Scientist: The target is a bacterial DUF2922 domain-containing protein: MATTQTLQMSFINQAGTRTTISLDNPKDTLTEAEVVAAMDQIIAKNIFNTSGGDLVAKHSAQIIDRTVNVVFEQ

The starting design is a 75-residue minibinder: PSVKDVLEAHLNELYRVKKNFSRETFELFETFFESAIKDPEPDLEKVKALLTLFKILVLGASKKLGKDFIKKHSQ

Structure prediction before any mutation:
């Protein structure tokens, strides 16, 4: 049994489309407050230049847990 | 270590953990690091913010290496 976590932070860019920052296996102790603070900093400091322009607003953030149960393996 | 040295170390770590990132996310970080390394006077506020973000997010790429890397390159 293998479990992975994926953090997805979605933003709205200047073009009105969405930019998603996705990372597997984020910090074990990562809290909602830390994620929100990181997203706010990304916007305030204008760190990234995306194909849709600057990131201007937070859209959503989620952690996806995925568990793989191996039924057969040779 | 110079700002360029710190940036190059972080770019190397980014390549080591490339599989942990979506293609789009990897390209965002890569573009920033490469641009900042080539810039003779990079925006230090943006650099600091990105380095902090990288430390916060990159724990699962290698828990031991990620912690050791942050320790060595933190200010």
């Amino acid at each position: 049994m293998a479990t992975t976590q994926t953090l997805q932070m979605s933003f709205i860019n200047q073009a009105g489309t969405r930019t998603t920052i996705s990372l597997d296996n984020p910090k074990d102790t990562l809290t909602e407050a830390e994620v929100v603070a990181a997203m706010d900093q990304i916007i305030a400091k204008n760190i990234f230049n995306t194909s849709g322009g600057d990131l201007v607003a937070k859209h959503s953030a989620q952690i996806i847990d995925r568990t793989v149960n191996v039924v057969f393996e040779q | 270590p110079s700002v360029k040295d710190v940036l190059e170390a972080h770019l190397n770590e980014l390549y080591r953990v490339k599989k942990n990132f979506s293609r789009e996310t990897f390209e965002l970080f890569e573009t920033f690091f490469e641009s900042a390394i080539k810039d003779p006077e990079p925006d230090l506020e943006k650099v600091k913010a990105l380095l902090t973000l990288f430390k916060i997010l990159v724990l699962g790429a290698s828990k031991k290496l990620g912690k050791d890397f942050i320790k060595k390159h933190s200010q």

Where do they meet?

Colleague: The binder's second and third helices cover a hydrophobic patch formed by target Met9, Ile21, Leu23, Ile42, Ile47 and Phe48. Alongside, a target strand offers backbone hydrogen bonds at Ser22 and Asp24. All structures and binding changes here are computed, not measured.

Scientist: The start is our first reference. In the binder, Thr25 touches target Ile21 and hydrogen-bonds to the target's Ser22 backbone, while Leu57 touches target Met9 and Leu23. Is binding lower or higher after Thr25Gln and Leu57Glu?

Colleague: Much lower, by prediction, with no reliable pose. A charge on the hydrophobic patch may be costly, but neither substitution is isolated.

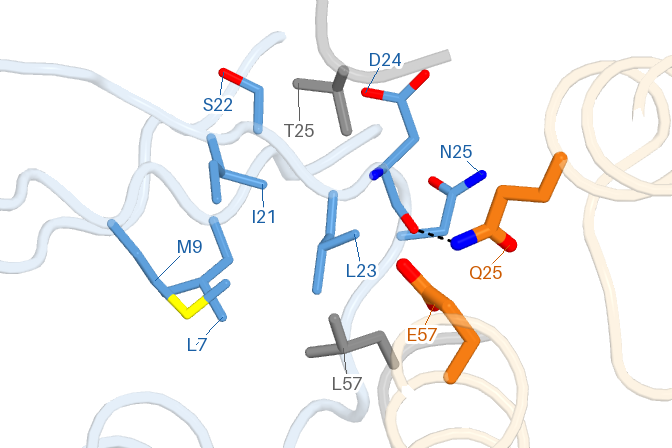
Leu57Glu and Thr25Gln near target Met9, Ile21 and Leu23, with old side chains gray, new ones orange and target residues blue. In every panel, a dashed line is a polar contact in that particular model; a bond that most other predictions lack is treated as absent in the text.

Scientist: Binder Leu53, in the third helix, rests on target Ile42 and Phe48. Is a design with Thr25Ser and Leu53Val stronger than the reference?

Colleague: Yes, it is predicted stronger and becomes the reference. Ser25 keeps threonine's contacts, and Val53 meets target Ala38 and Ile42. Smaller side chains may seat the helices better, though either could be responsible.

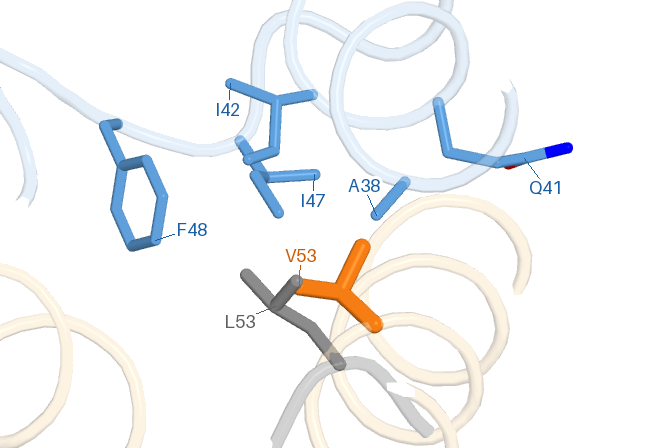
Leu53Val beside target Ala38, Ile42 and Phe48.

Scientist: A turn away, binder Ala49 lies against target Lys45. Is the Ala49Glu version a better binder?

Colleague: No, it is predicted to be far poorer, and its placement is uncertain. Despite the nearby positive charge, glutamate probably lacks room.

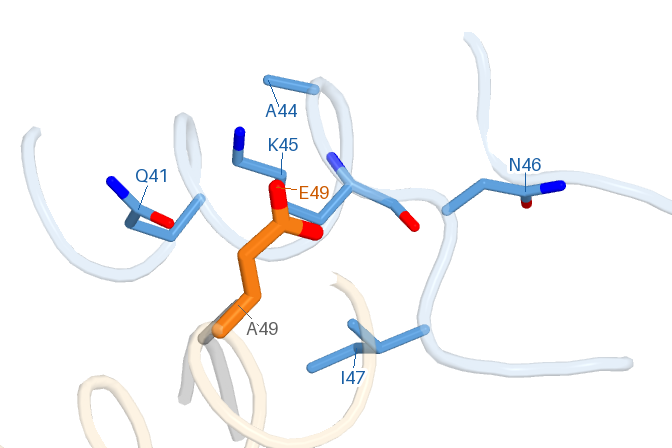
Ala49Glu overlaid on the reference pose, near target Gln41, Lys45 and Ile47.

Scientist: Binder Phe32, in the second helix, touches target Ile47, and Leu57 now touches target Met9 and Ala38. How would you characterise Phe32Leu with Leu57Arg?

Colleague: Severely impaired binding is predicted. Without a dependable pose, contacts cannot explain why.

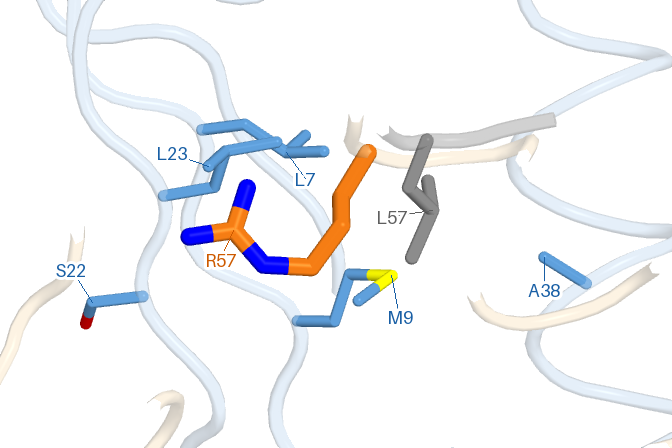
Leu57Arg overlaid on the reference pose, near target Met9, Leu23 and Ala38.

Scientist: Binder Ser25 and Leu28 touch target Ile21, binder Leu28 and Phe29 touch target Phe48, and binder Lys46 meets target Ile47. Do Ser25Glu, Leu28Glu, Phe29Tyr and Lys46Glu together weaken binding or not?

Colleague: They make a much weaker predicted binder, with no convincing placement. So much added charge around hydrophobic residues plausibly carries a cost in shedding water.

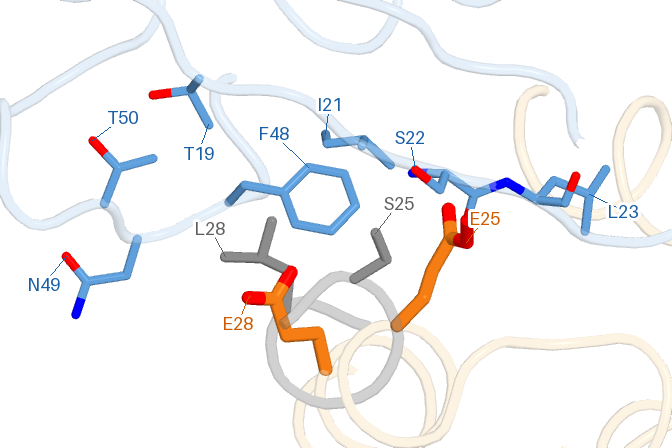
Leu28Glu and Ser25Glu near target Ile21, Ser22 and Phe48.

Scientist: Is binding lower or higher after Leu57Lys alone, replacing the leucine against target Met9 and Ala38?

Colleague: Lower, in the prediction. Lys57 lies on target Leu23 and hydrogen-bonds to the target's Asn25 backbone. That apparently fails to repay the leucine's lost packing.

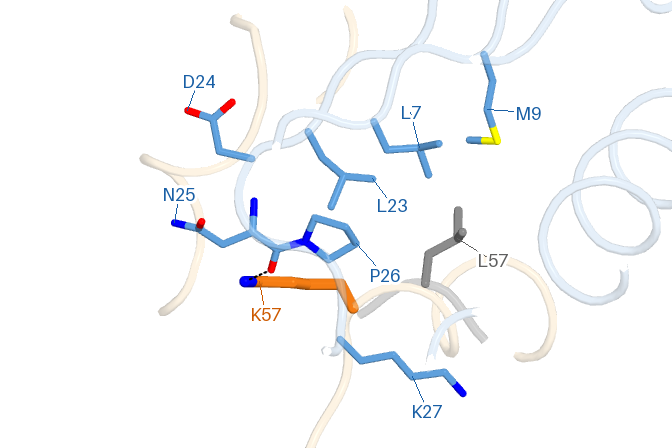
Leu57Lys near target Met9, Leu23 and Asn25.

Scientist: Binder Phe21, in a loop, covers target Leu23. Is Phe21Ile a stronger binder when combined with Leu28Met, Phe29Ile and Leu57Ser, at the positions facing target Ile21, Phe48 and Met9?

Colleague: No, it is modelled as far weaker, without a trustworthy pose. Reshaping so much of the hydrophobic face may spoil its fit, but no single substitution can be blamed.

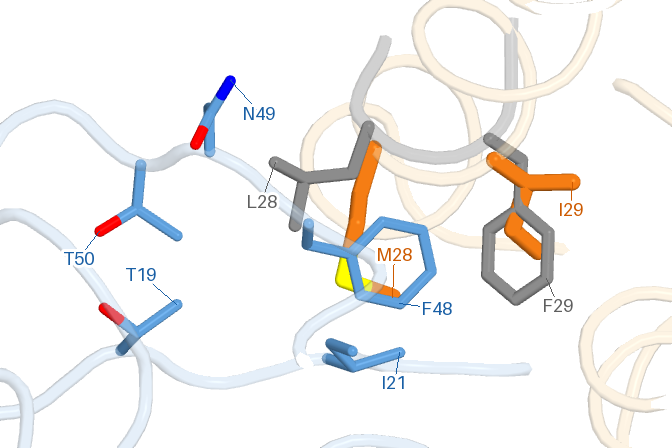
Leu28Met and Phe29Ile overlaid on the reference pose, near target Ile21 and Phe48.

Scientist: Does Leu57Arg alone, again replacing the leucine on target Met9 and Ala38, make a better binder?

Colleague: No, it is predicted on par with the reference, which stays. The pose shifts, and Arg57 touches target Leu23 and forms a salt bridge with target Asp24, perhaps compensating as lysine cannot. The earlier pair's loss therefore seems to involve Phe32Leu, alone or in combination.

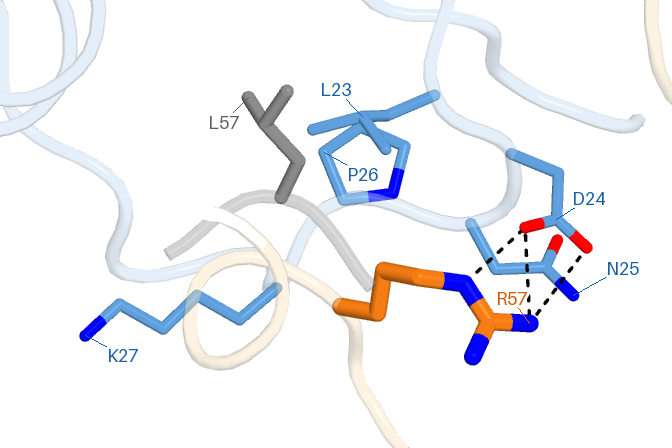
Leu57Arg near target Leu23 and Asp24, with the old binder overlaid on the new pose.

Scientist: Characterise the outcome of Phe32Ala, which removes the ring lying on target Ile47.

Colleague: Predicted binding improves, making this the reference. Ala32 touches target Phe48, binder Val53 reaches target Ile47, and binder Lys46 hydrogen-bonds to the target's Asn46 backbone. Losing bulk may let the helices settle in a way leucine would not.

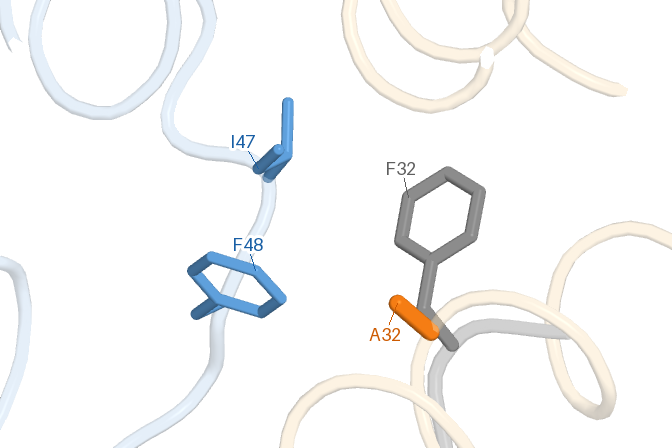
Phe32Ala beside target Ile47 and Phe48.

Scientist: Binder Asn20 bonds to and rests against target Asp24, Lys46 meets target Asn46 and Ile47, Ala49 touches target Gln41 and Lys45, and Val58 grazes target Leu23. Do Asn20Ser, Lys46Trp, Ala49Thr and Val58Ile weaken binding or not?

Colleague: Weaker binding is expected. Ser20 retains only backbone pairing with target Asp24, Trp46 loses the bond to target Asn46, Thr49 adds target Ile47, and Ile58 has no stable partner. The lost hydrogen bonds may contribute.

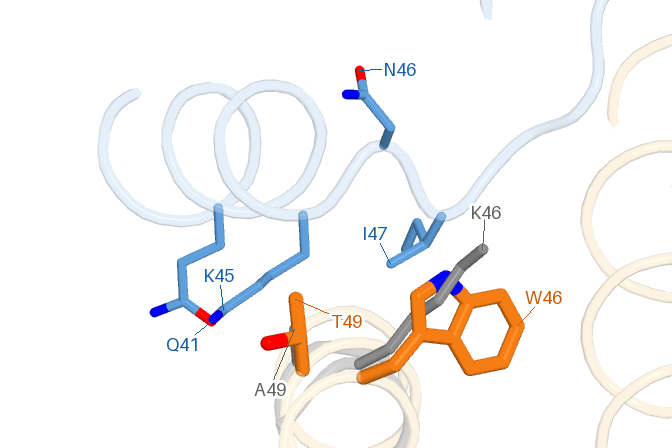
Ala49Thr and Lys46Trp near target Gln41, Lys45, Asn46 and Ile47.

Scientist: Binder His73, in the fourth helix, has no lasting contact, unlike Lys46 at target Asn46 and Ile47. Is binding lower or higher after Lys46Ser and His73Phe?

Colleague: Lower, as computed. Ser46 bonds to the target's Lys45 backbone instead, while Phe73 reaches a separate patch including target Val36, Met39 and His59. Those additions may not offset losing the lysine, though the effects are not separated.

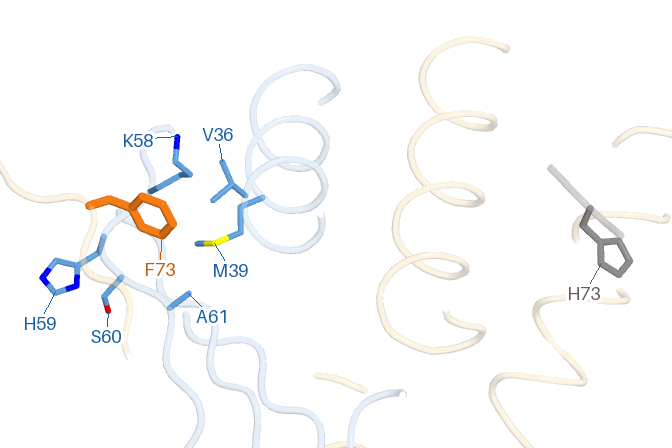
His73Phe near target Val36, Met39 and His59, with the old binder overlaid on the new pose.

Scientist: Leu57Glu and Val58Tyr replace the leucine on target Met9 and Ala38 and the valine brushing target Leu23. Is that design stronger?

Colleague: No, far weaker by prediction. Glu57 touches only target Leu23, Tyr58 finds no consistent partner, and binder Glu45 loses its salt bridge to target Lys45. An acid again looks ill suited to position 57, although it is never changed that way alone.

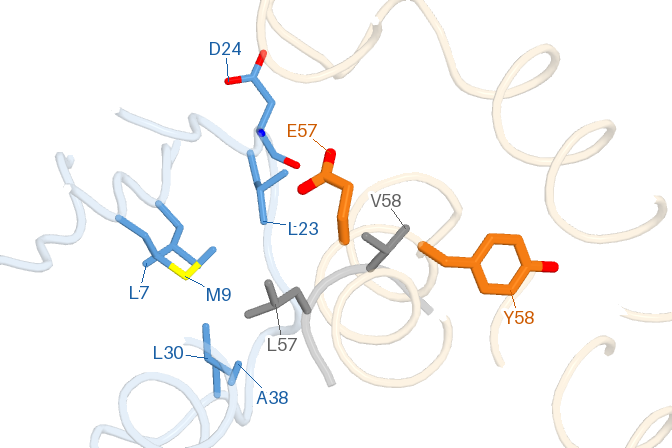
Leu57Glu and Val58Tyr near target Met9, Leu23 and Ala38.

Scientist: Besides that Glu45 bridge, the reference has Phe21 on target Leu23, its own Ser22 grazing target Ser22, and loop residue Ala61 skimming target Asn25 and Lys27. Do Phe21Leu, Ser22Met, Glu45Leu and Ala61Glu make a better binder?

Colleague: No, a far poorer one is predicted. Leu21 keeps target Leu23 and Met22 rests on target Ser22, but Leu45 cannot form the bridge and Glu61 has no firm contact. Losing the charge pair or the aromatic ring could matter.

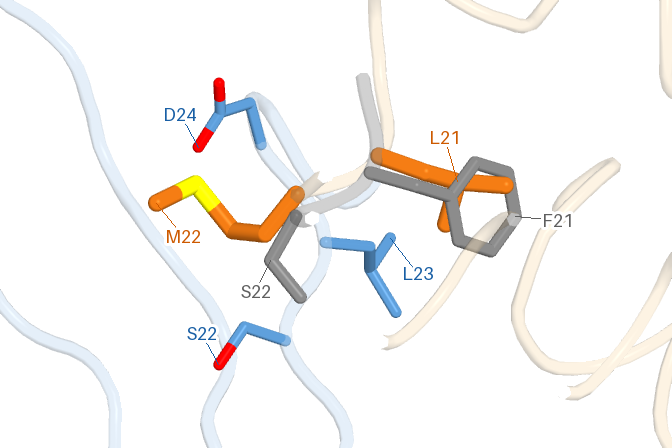
Phe21Leu and Ser22Met beside target Ser22, Leu23 and Asp24.

Scientist: How would you characterise Ala61Glu alone, at that glancing contact with target Asn25 and Lys27?

Colleague: Predicted binding is essentially unchanged, so the reference stays. Glu61 holds nothing steadily, suggesting that the preceding loss involves the other substitutions.

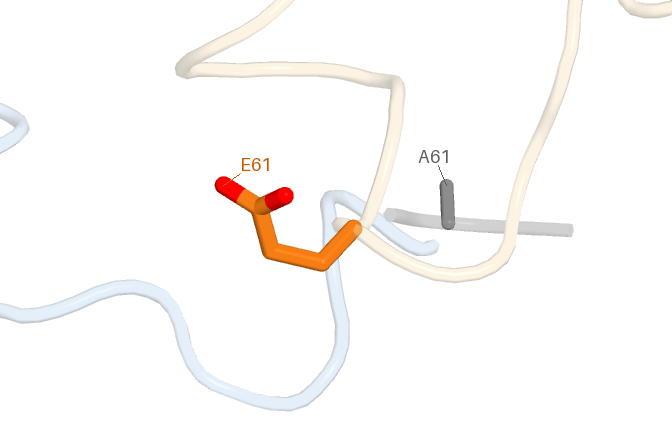
Ala61Glu, with the old binder overlaid on the new pose and no target residue close enough to draw.

Scientist: Binder Tyr15 and Val17, in the first helix, and Lys55, in the third, have no stable target partners. Do Tyr15Lys, Val17Ile and Lys55Asn, with the peripheral Ala61Ser, weaken binding or not?

Colleague: It is modelled as equivalent, and none is kept. None of the new residues engages the target consistently, which probably explains the tolerance.

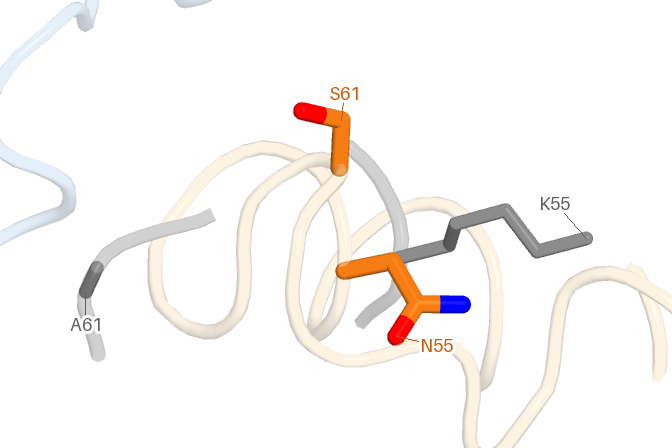
Ala61Ser and Lys55Asn, with the old binder overlaid on the new pose and no target residue close enough to draw.

Scientist: Binder Ser25 meets target Ile21 and Ser22, Phe29 meets target Phe48, and Val53 sits among target Ala38, Ile42 and Ile47. Is binding lower or higher after Ser25Met, Phe29Leu, Val53Arg and, at the rim, Ala61Leu?

Colleague: Far lower, by prediction, and no clear pose emerges. A long, charged arginine in that hydrophobic hollow is one plausible cause among several.

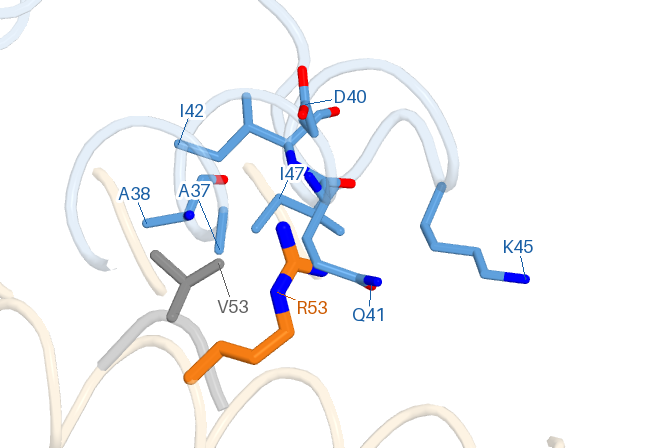
Val53Arg overlaid on the reference pose, near target Ala38, Ile42 and Ile47.

Scientist: Binder Ile56 touches target Glu34 and Ala38, on the same helix face as Ala49, Val53 and Leu57. Is a design with Ala49Arg, Val53Leu, Ile56Tyr and Leu57Arg stronger?

Colleague: No, it is computed to be much weaker. The pose shifts: Arg49 touches target Lys45, Leu53 target Ile42, Ile47 and Phe48, and Arg57 target Ala38, while Tyr56 disengages. The binder's Glu45 bridge and Lys46 hydrogen bond vanish, suggesting that the combined bulk displaces the helix.

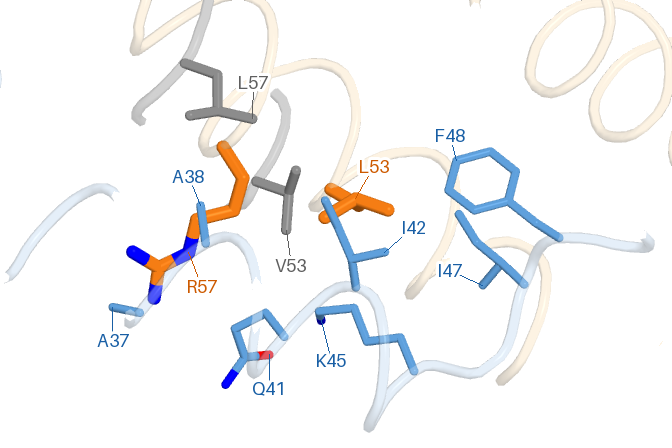
Val53Leu and Leu57Arg near target Ala38, Ile42, Ile47 and Phe48.

Scientist: Do Tyr15Lys and Ala61Ser, replacing the unengaged tyrosine and the alanine skimming target Asn25 and Lys27, make a better binder?

Colleague: No, the prediction puts it on par, and the reference stays. Lys15 has no steady partner and Ser61 only brushes the target, so both positions seem peripheral.

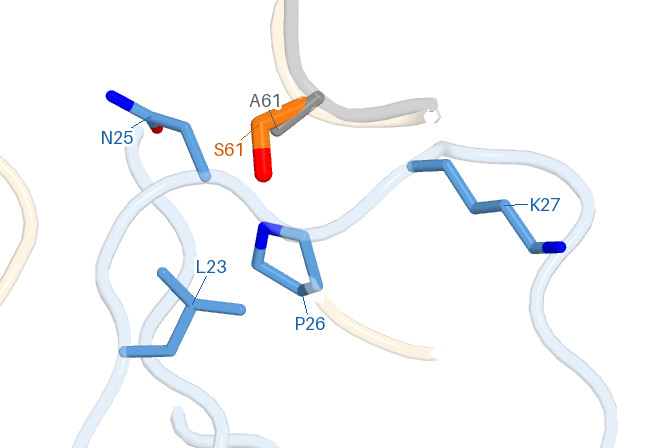
Ala61Ser near target Leu23, Asn25, Pro26 and Lys27.

Scientist: In the reference, Ile56 touches target Glu34 and Ala38, while Lys55, Leu59 and Lys63 lack persistent contacts. Characterise the outcome of Lys55Asn, Ile56Val, Leu59Gly and Lys63Glu.

Colleague: Predicted binding is greatly improved, and this becomes the reference. Val56 keeps target Glu34. Target Lys27 forms a salt bridge with Glu63 in the binder's fourth helix, makes hydrogen bonds involving backbone with binder Asn55 and Leu57, and grazes binder Gly59. Charge reversal and a more flexible loop may help together, but no substitution earns sole credit.

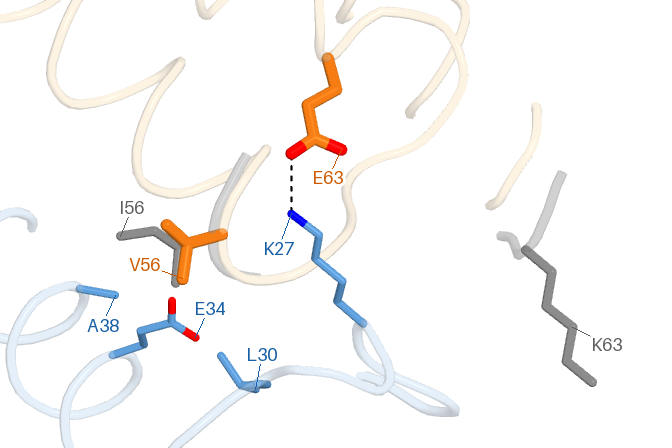
Ile56Val and Lys63Glu near target Lys27, Leu30, Glu34 and Ala38.

Scientist: Which design ranks highest overall?

Colleague: That one, predicted to bind far better than the start. It carries Thr25Ser, Phe32Ala, Leu53Val, Lys55Asn, Ile56Val, Leu59Gly and Lys63Glu, and its modelled interface is confident: PSVKDVLEAHLNELYRVKKNFSRESFELFETAFESAIKDPEPDLEKVKALLTVFNVLVGGASEKLGKDFIKKHSQ

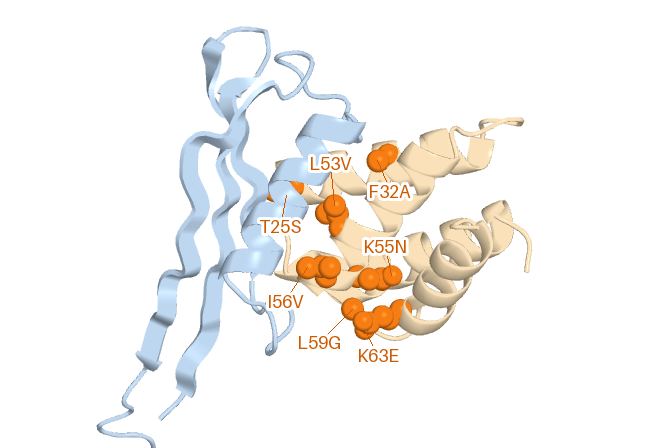
The final complex, with the target pale blue, the binder pale orange and side chains differing from the start as orange spheres.

Scientist: What does this target want from a binder?

Colleague: The predictions favor a hydrophobic face with carefully limited bulk. Binder Phe21, Leu28 and Phe29 cover target Leu23, Ile21 and Phe48, while binder Leu50 and Leu57 cover target Ile47 and Met9. Small residues suit binder positions 25, 32, 49 and 53, though only 32 and 49 are changed singly.

Around that face, they favor backbone pairing with the target strand, binder Lys46 bonding to target Asn46, and binder glutamates at 45 and 63 opposite target Lys45 and Lys27. Binder positions 15 and 61 look tolerant. They disfavor crowding the third helix and putting charges, especially acids, on the hydrophobic face, although arginine at 57 breaks even when it finds a salt bridge.